The target is the catalytic chain of ferredoxin-thioredoxin reductase, the chloroplast enzyme that passes electrons from ferredoxin to thioredoxins: MMSMASTTASPFCPSPMPRGRKCTVRVQAGAAGADASDKSLEIMRKFSEQYARRSNTFFCSEKSVTAVVIKGLADHKDQLGAPLCPCRHYDDKAAEVAQGFWNCPCVPMRERKECHCMLFLTPDNDFAGQDQAITLEEIKDATSKI
The binder is a 70-residue minibinder, and it starts as: QKMTFEDFIKMFRQFAELGDEEFREEFEEFLEEFREMFEEFADDEDDEEMLKSMFMVLMEHMMTDYMRRR

In silico complex, binder last:
């Protein structure tokens, strides 16, 4: 049970730079064979658009990243009751939801605009696009592909 | 529920009156967008509570950015 590795506001993370400079993100699969409900997708989509505007951040230049992350948030909402960050491994997701540190927008994002999912990117980030909007159809198209 | 969403928003409107006109306009735009979202999706208690929590996070962010700009 090592990994309540809550990275609380640490100024240094070991190995901060990802290998392979591409805009990529890993999302943990939700429950096998279950898709997030349309209600949860719309909630997370609209919330993400609002938060991007209010935090002055942009979605990734590769919209499929944005789509996958929003889908992951919606999956977690349906499965756990909260939008736990989909891009991290957790030993006990229910415990993390109760603690709240990694519920989107997570503490690193709220405090330092550090989004580990590449969902909310500051304008100076190499992977930031110019969009703060994404449609439900775009999400479904990007997440229904192989 | 002891406090309605409208009662909850009223407290934050009072707080926004302390800001400048640009902040108040931004705040009212945010409130209208979030009200629409709340009215559309707060069908059950779990979703209502999550939406209020999301509102609090957005509010904190807007307030922090405003204070930093001053």
């Amino acid at each position: 049970m090592m990994s309540m590795a809550s990275t609380t506001a640490s100024p240094f993370c070991p190995s901060p730079m990802p290998r392979g400079r591409k805009c990529t993100v890993r999302v943990q699969a939700g429950a096998a064979g279950a898709d997030a409900s349309d209600k949860s997708l719309e909630i997370m989509r609209k919330f993400s658009e609002q938060y991007a505007r209010r935090s002055n951040t942009f979605f990734c230049s590769e919209k499929s990243v944005t789509a996958v992350v929003i889908k992951g948030l919606a999956d977690h909402k349906d499965q756990l009751g909260a939008p736990l960050c989909p891009c991290r491994h957790y030993d006990d997701k229910a415990a993390e939801v109760a603690q709240g540190f990694w519920n989107c927008p997570c503490v690193p994002m709220r405090e330092r605009k550090e989004c580990h999912c590449m969902l909310f990117l500051t304008p100076d980030n190499d992977f930031a696009g110019q969009d703060q909007a994404i449609t439900l159809e775009e999400i479904k198209d990007a997440t229904s592909k192989i | 529920q002891k406090m309605t969403f409208e009662d909850f928003i009223k407290m934050f409107r009072q707080f926004a009156e302390l800001g400048d006109e640009e902040f108040r306009e931004e705040f009212e735009e945010f409130l209208e967008e979030f009200r629409e979202m709340f009215e559309e999706f707060a069908d059950d208690e779990d979703d209502e509570e999550m939406l209020k929590s999301m509102f609090m996070v957005l509010m904190e962010h807007m307030m922090t950015d405003y204070m930093r700009r001053r």

The binder lays two helices, its second and third, across a patch of the target that is mostly helical. Along one target helix run Lys39, Glu42, Ile43, Met44, Lys46, Phe47, Gln50, Tyr51, Arg53 and Arg54, so the surface is a greasy strip with positive charges around it. Lys77, Pro83, Pro105, Arg110 and Lys113 fill in the edges. In the starting design, binder residues Met37, Phe41, Met50, Met54 and Leu58 cover the greasy strip, while the binder's Glu33, Glu40, Asp43 and Asp47 pair with the lysines and arginines.

Structures and binding outcomes alike are computed from predicted complexes, not measured, so whether any of these designs really binds is unknown. Each mutant is compared with the running best, which at first is the starting design, and its swaps are kept only if it is predicted to bind better.

The first mutant is Phe41Tyr + Met54Gly. In the binder's second helix, Phe41 packs against the target's Lys39, Glu42, Ile43 and Lys46, and its backbone hydrogen-bonds to Lys39. Met54, in the third helix, covers Ile43, Met44 and Phe47. The predicted effect of the pair on binding, judged against the running best, is a large reduction, so neither swap is kept. The model no longer places the binder with any certainty, so the new contacts can't be read. Losing the whole Met54 side chain may contribute, but the pair doesn't show which swap matters.

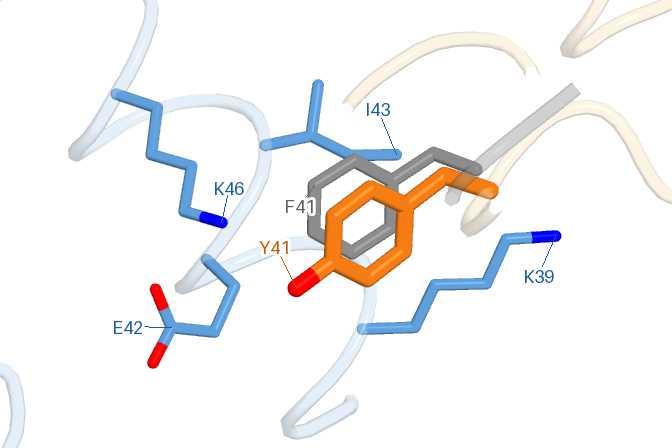
Phe41Tyr on the binder, with the old side chain in gray, the new one in orange and target residues Lys39, Glu42, Ile43 and Lys46 in blue. Here and below, any dashes link polar atoms that lie close in one sampled model; the discussion ignores those that don't recur across predictions.

The next mutant is Phe34Ala + Met54Gly. Phe34 sits in the second helix and only grazes the target's Gln50; Met54 is the same greasy contact as before. What happens to binding with this pair is that it is predicted to go down. Ala34 reaches nothing steadily, and Gly54 is left with a faint touch on Phe47, though the binder's Phe55 now leans on Phe47 too. The likely reason is lost greasy surface, with the two swaps' shares unseparated.

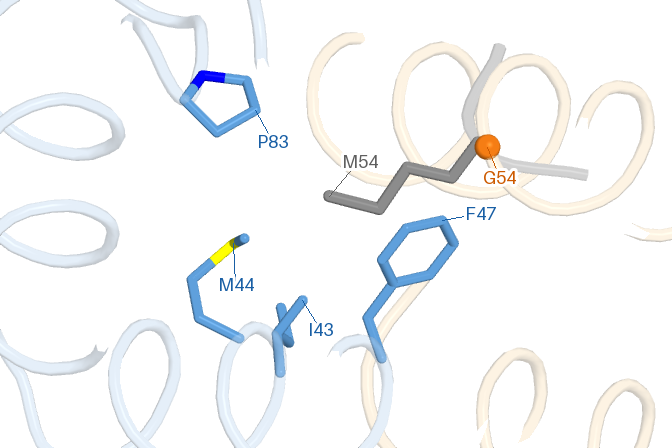
Met54Gly on the binder, beside target residues Ile43, Met44, Phe47 and Pro83.

Phe30Leu + Glu33Arg comes next, both in the second helix. Phe30 lightly touches the target's Gln50 and Arg54, while Glu33 forms salt bridges with Arg53 and Arg54. The double mutant is predicted to be a weaker binder than the running best. Leu30 packs on Arg54, but Arg33 gives up both salt bridges and rests on Gln50, and the binder's Met37 loses Phe47. A plausible reason is charge: an arginine now stands where an acid faced two arginines. Still, the swaps came together.

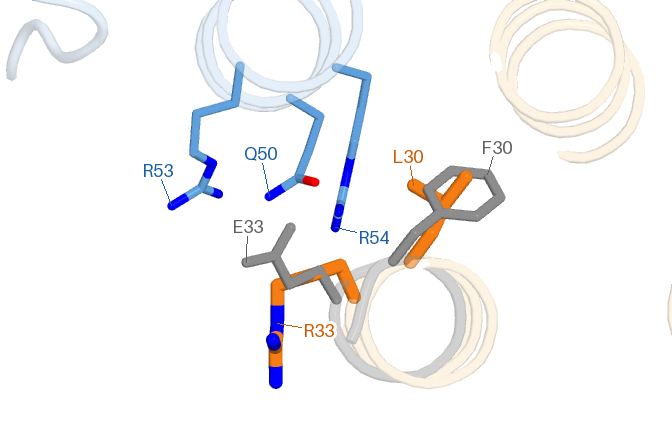
Glu33Arg and Phe30Leu on the binder, facing target residues Gln50, Arg53 and Arg54.

Glu29Asp is a single swap in the second helix, where Glu29 makes only a marginal contact with the target's Arg54. For binding to the target, it is predicted to be neutral, and the running best stands. Asp29 has the same marginal contact. That fits a swap that keeps the negative charge and shortens the side chain by one carbon.

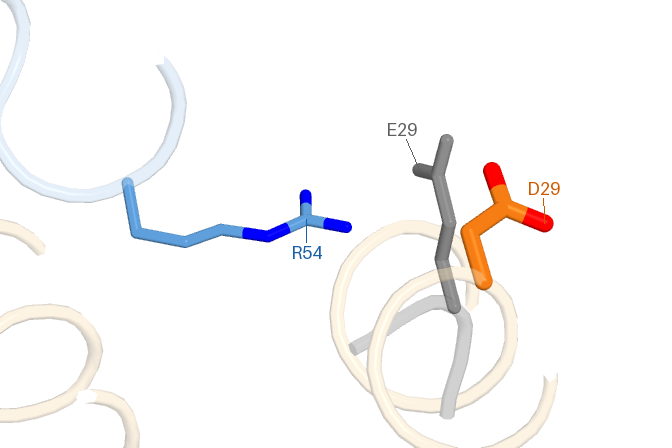
Glu29Asp on the binder, near target residue Arg54.

Met62Trp + Asp65Glu changes the far end of the third helix. Met62 packs on the target's Arg54, and Asp65 has no steady partner. Swap in both and the binder ends up, by prediction, a much weaker binder. Yet Trp62 still packs on Arg54, and Glu65 gains a salt bridge with Lys113; the only loss listed is Met37's contact with Phe47. These contacts don't explain so large a drop. The bulk of tryptophan may be hard to fit, but that is a guess, and the pair isn't separated.

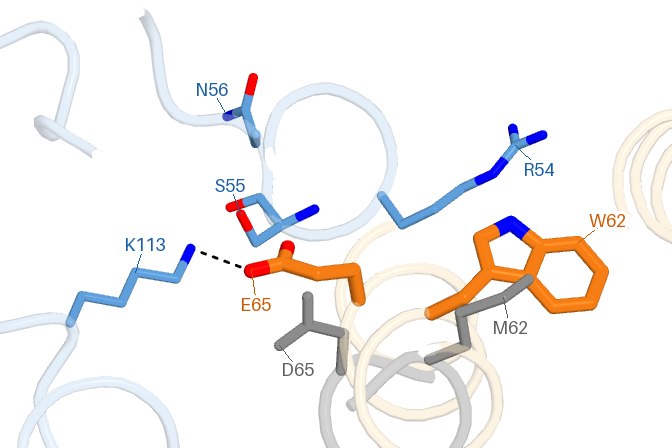
Asp65Glu and Met62Trp on the binder, with target residues Arg54, Ser55, Asn56 and Lys113.

Val57Ile + Leu58Thr sits mid-way along the third helix. Val57 packs on the target's Tyr51, Pro105 and Arg110, and Leu58 on Phe47, Tyr51 and Arg54. The predicted effect of the pair on binding, judged against the running best, is an improvement, so both swaps are carried forward. Ile57 keeps Pro105 and Arg110 but drops Tyr51; Thr58 keeps Tyr51 and Arg54 but drops Phe47, which Met37 loses as well. In exchange, the binder's Glu26 and Glu29 both form salt bridges with Arg54, and Glu26 packs on it. That added charge pairing may outweigh the lost greasy contact, though the share of each swap is unknown.

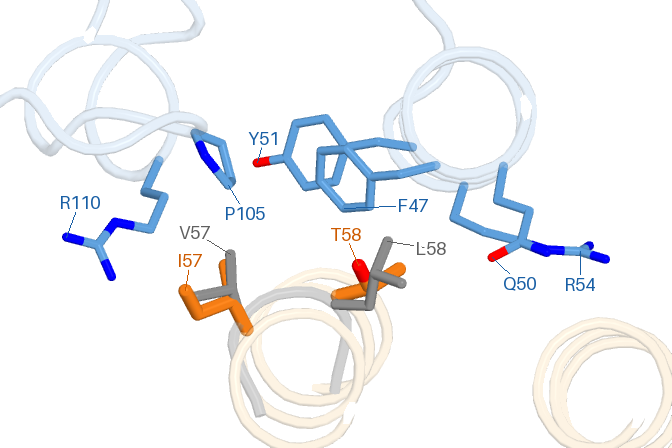
Leu58Thr and Val57Ile on the binder, among target residues Phe47, Gln50, Tyr51, Arg54, Pro105 and Arg110.

His61Gln is made alone on this new running best. His61, in the third helix, hydrogen-bonds to the target's Tyr51 and packs on Tyr51, Ser55 and Lys113. What happens to binding with this swap is that it is predicted to go up, and Gln61 becomes part of the running best. Gln61 keeps the hydrogen bond and the packing on Tyr51 and Ser55, and lets go of Lys113. One possible reason is that glutamine stays uncharged, whereas histidine can pick up a positive charge, unwelcome near a lysine.

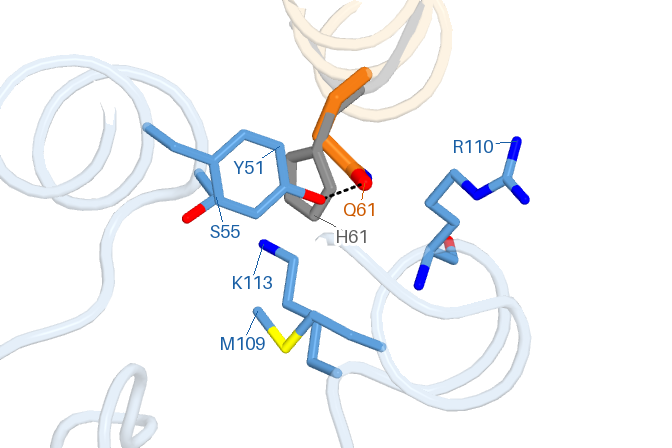
His61Gln on the binder, the old binder laid onto the new pose, with target residues Tyr51, Ser55, Met109, Arg110 and Lys113.

Glu49Arg + Met54Gly returns to position 54. Glu49, in the third helix, has no steady contact with the target, and Met54 now packs on Met44 and Phe47. The double mutant is predicted to be no different from the running best in binding, and isn't adopted. Arg49 still finds no partner, and Gly54 only brushes Phe47. Met37 loses Ile43, while the binder's Glu33 gains a hydrogen bond to Gln50. That polar gain may offset some of the lost packing, but the contacts don't settle it.

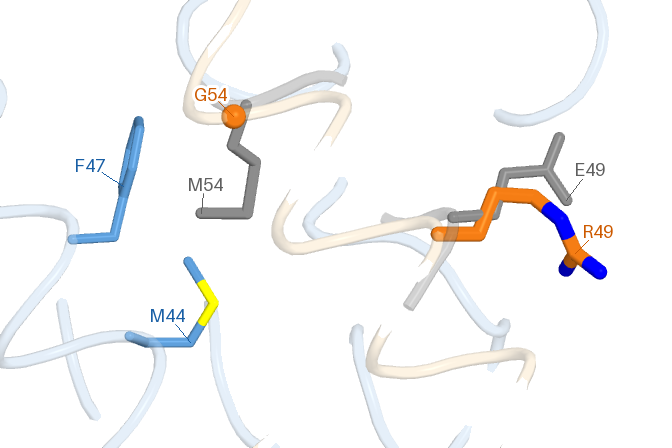
Met54Gly and Glu49Arg on the binder, with target residues Met44 and Phe47.

Phe41Tyr is now tried by itself. Phe41 packs on the target's Lys39, Glu42 and Ile43, with its backbone hydrogen-bonded to Lys39. For binding to the target, the swap is predicted to be neutral, so phenylalanine stays. Tyr41 keeps all of these contacts and also packs on Lys46, and Met37 picks up Phe47. Tyrosine has the same aromatic ring plus a hydroxyl, which probably explains why so little changes.

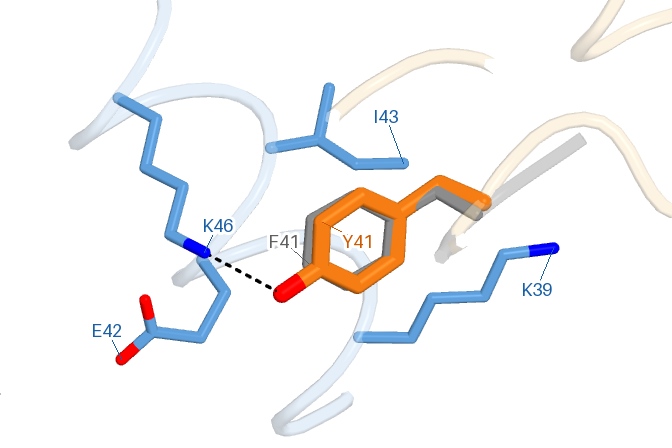
Phe41Tyr on the binder, beside target residues Lys39, Glu42, Ile43 and Lys46.

Ile9Val lies in the first helix, away from the target, and Ile9 has no steady contact there. Swap it in and the binder ends up binding just like the running best, as far as the prediction can tell. Val9 makes no contact either. A small trim between two similar greasy side chains, off the interface, gives little reason for change.

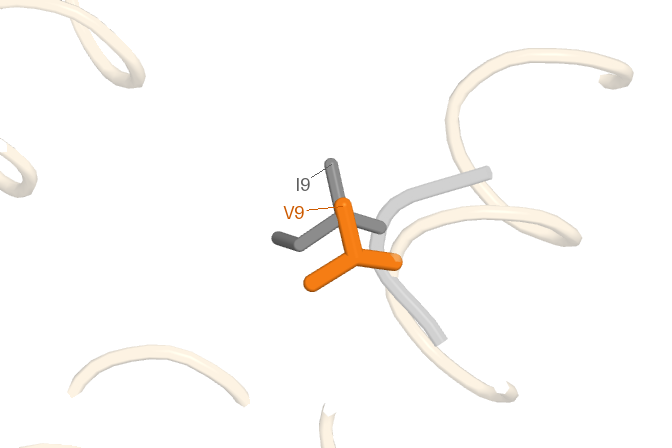
Ile9Val on the binder, too far from the target for any of its residues to be drawn.

Phe41Val tests the same position as Phe41Tyr with a smaller side chain, again giving up the ring that packs on the target's Lys39, Glu42 and Ile43. The predicted effect of this swap on binding, judged against the running best, is a reduction. Val41 packs only on Ile43, and the backbone hydrogen bond to Lys39 is gone. Glu29 loses its salt bridge with Arg54, and Glu40 sits near the like-charged Glu42. New contacts from Met37 to Phe47 and from Glu33 to Gln50 don't make up for it. The likely reason is that valine is too small, and lacks the ring, to cover this spot.

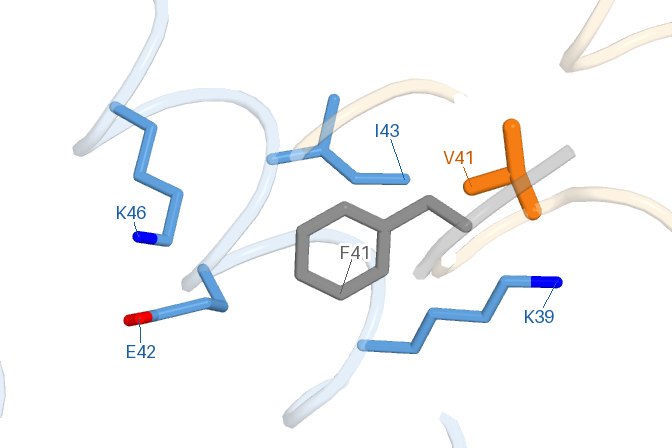
Phe41Val on the binder, beside target residues Lys39, Glu42, Ile43 and Lys46.

Phe41Tyr + Asp46Asn joins the tyrosine to a swap at the start of the third helix, where Asp46 has no steady contact. What happens to binding with the pair is that it is predicted to stay put. Tyr41 keeps the old contacts, and adds packing on Lys46 and a hydrogen bond to it. The Asn46 side chain hydrogen-bonds to the backbone of the target's Gly81. Met37 gains Phe47 and Met50 gains Pro83. The extra contacts bring no predicted benefit, and nothing in them says why.

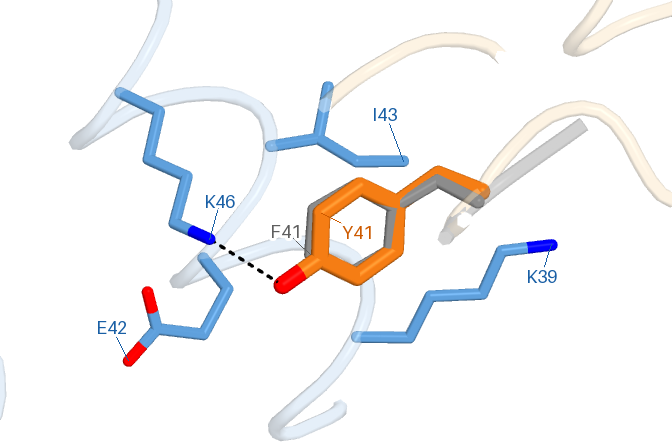
Phe41Tyr on the binder, with target residues Lys39, Glu42, Ile43 and Lys46.

Glu40Lys + Met50Phe changes one residue in each of the two contacting helices. Glu40 forms a salt bridge with the target's Lys46, and Met50 packs on Ile43, Met44 and Lys77. This double mutant is predicted to be no different from the running best in binding. Lys40 has no steady contact, Phe50 keeps Met50's partners and adds Pro83, and Met54 loses Met44. The larger aromatic side chain may compensate for the lost charge pair, but the two effects can't be told apart.

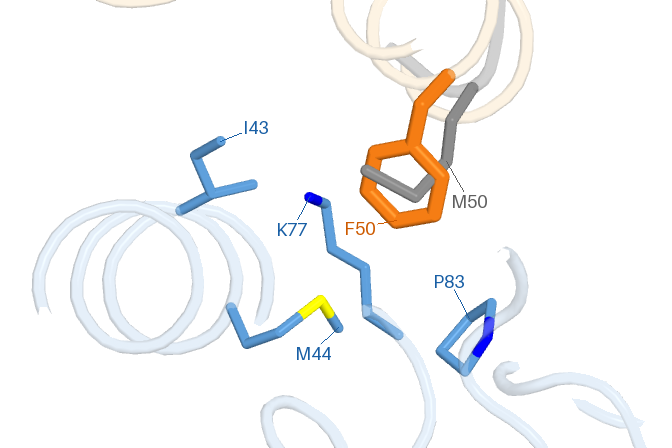
Met50Phe on the binder, among target residues Ile43, Met44, Lys77 and Pro83.

Met37Gln + Asp47Trp follows. Met37 packs on the target's Ile43 and Lys46, and Asp47 forms salt bridges with Lys39 and Lys77. For binding to the target, the pair is predicted to be strongly detrimental. The Gln37 side chain hydrogen-bonds to the backbone of Ile43 and still packs on Lys46; Trp47 packs on Lys39, Ser40, Ile43 and Lys77. But both of Asp47's salt bridges are gone, along with those from Glu26 and Glu29 to Arg54. Lost charge pairing is the likely reason, though the pair leaves each swap's share open.

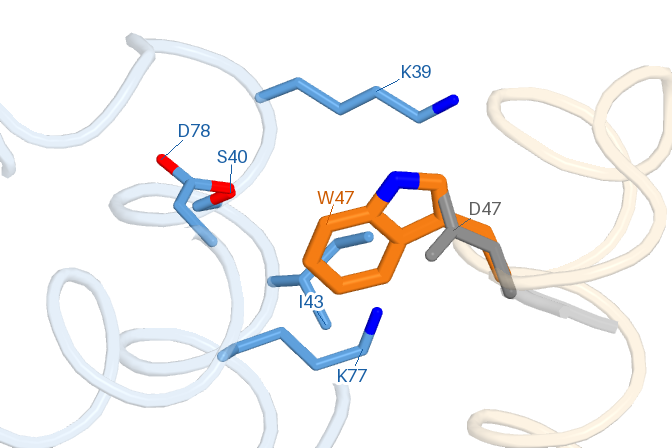
Asp47Trp on the binder, with target residues Lys39, Ser40, Ile43, Lys77 and Asp78.

Glu26Trp + Met50Asp takes the charge from one position and puts one at another. Glu26 packs on the target's Arg54 and forms a salt bridge with it; Met50 packs on Ile43, Met44 and Lys77. Swap in both and the binder ends up, by prediction, a much weaker binder. Trp26 packs on Arg54 without the salt bridge. Asp50 pairs with Lys77, but Asp47 loses that same lysine and Asp44 loses Lys39. A charge beside greasy Ile43 and Met44 may also be costly; again, the swaps aren't separated.

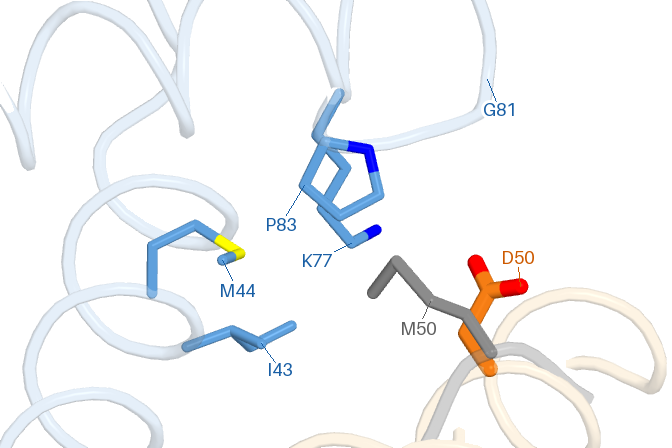
Met50Asp on the binder, near target residues Ile43, Met44, Lys77, Gly81 and Pro83.

Glu25Arg + Phe41Tyr pairs the familiar tyrosine with a second-helix position, Glu25, that has no steady contact. The predicted effect of the pair on binding, judged against the running best, is neutral. Arg25 touches nothing steadily, and Tyr41 keeps Phe41's contacts, with Lys46 added. Met37 gains Phe47. As before, the shared aromatic ring probably accounts for the small effect at 41.

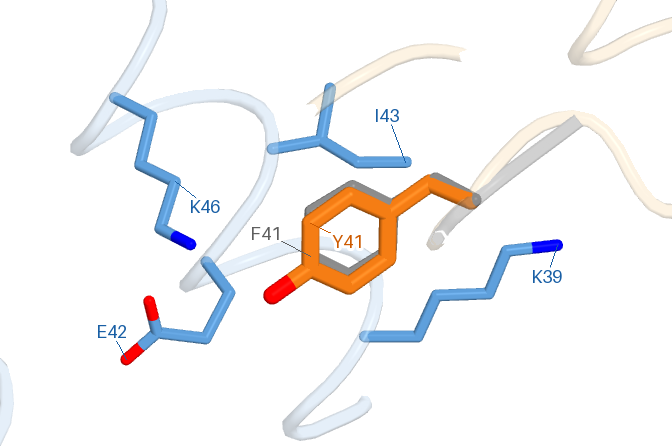
Phe41Tyr on the binder, facing target residues Lys39, Glu42, Ile43 and Lys46.

Glu45Leu + Met54Leu lies in the third helix. Glu45 has no steady contact, and Met54 packs on the target's Met44 and Phe47. What happens to binding with this pair is that it is predicted to stay put. Leu45 remains without a partner; Leu54 keeps Phe47 and drops Met44, while Met37 gains Phe47 and Met50 gains Pro83. Leucine is greasy like methionine, which probably lets it stand in here.

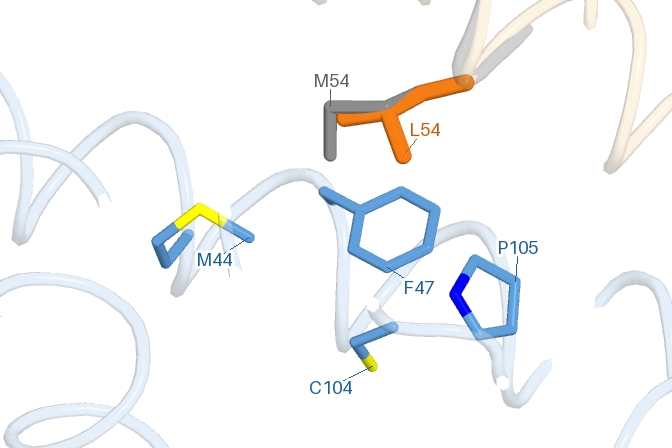
Met54Leu on the binder, with target residues Met44, Phe47, Cys104 and Pro105.

Asp20Ser + Leu31Ala changes a loop residue and a second-helix residue, neither of which steadily touches the target. The double mutant is predicted to be a stronger binder than the running best, and both swaps are carried forward. Ser20 and Ala31 make no target contact either; the one listed gain is Met37 packing on Phe47. That contact also appears in mutants predicted to be neutral, so it hardly explains the result. The cause may lie within the binder itself, which the contacts don't show.

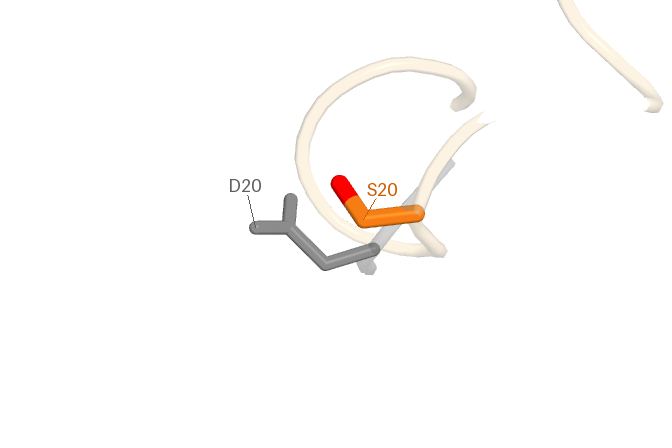
Asp20Ser on the binder, with no target residue close enough to be drawn.

Phe41Tyr + Asp46Asn is repeated on this newer running best. Phe41 still has its backbone hydrogen bond to the target's Lys39 and its packing on Lys39, Glu42 and Ile43, and Asp46 still has no steady partner. For binding to the target, the pair is predicted to be neutral, and it isn't kept. Tyr41 matches Phe41's contacts exactly. Asn46 again hydrogen-bonds through its side chain to the backbone of Gly81, and Met50 gains Pro83, while Met37 loses Ile43 and Phe47. These gains and losses may roughly cancel.

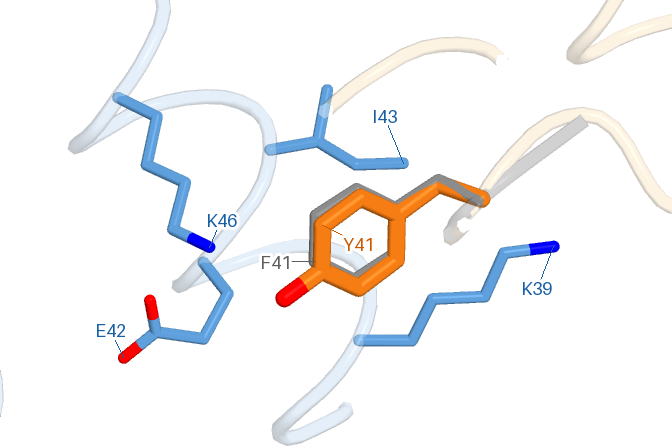
Phe41Tyr on the binder, beside target residues Lys39, Glu42, Ile43 and Lys46.

The overall best is therefore the starting design with Asp20Ser, Leu31Ala, Val57Ile, Leu58Thr and His61Gln, and it is predicted to bind much better than the start: QKMTFEDFIKMFRQFAELGSEEFREEFEEFAEEFREMFEEFADDEDDEEMLKSMFMITMEQMMTDYMRRR

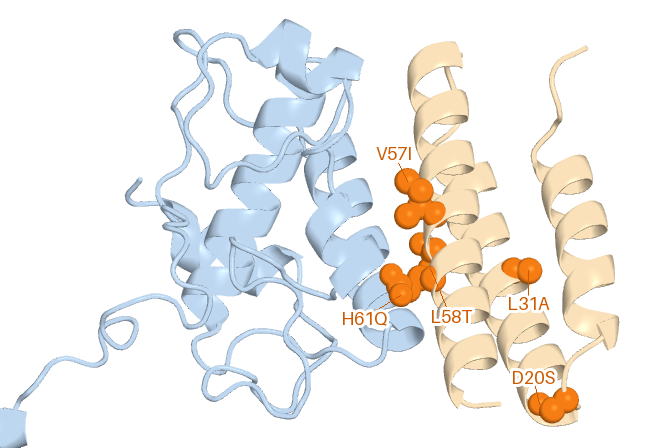
The whole final complex, target in pale blue and binder in pale orange, with the side chains that differ from the start as orange spheres.

What does this target want from a binder? The predictions favor acids facing its lysines and arginines: Glu26 and Glu33 toward Arg53 and Arg54, Glu40 toward Lys46, and Asp43 and Asp47 toward Lys39 and Lys77. Mutants that lose Glu26, Glu33 or Asp47 are all predicted to be weaker, though each carries a second swap. Glu40 looks more forgiving, since lysine there is neutral alongside Met50Phe.

Between the charges, the predictions favor greasy side chains over Ile43, Met44 and Phe47. Position 41 is the clearest case: phenylalanine and tyrosine serve equally well on their own, and valine is worse. At 54, leucine passes in a pair, while glycine gives results from neutral to much worse depending on its company, so it is a risk. At 50, methionine or phenylalanine suits; aspartate appears only in a much weaker pair. Met37 is best left greasy, on the thin evidence of one double mutant.

Further along the third helix, the predictions favor glutamine at 61, which holds Tyr51 without histidine's possible charge, and isoleucine with threonine at 57 and 58, tested only together. Tryptophan at 62 is best avoided for now, though its partner swap could share the blame. Away from the interface, Asp20Ser + Leu31Ala shows that positions without contacts can still matter, for reasons the contacts leave open.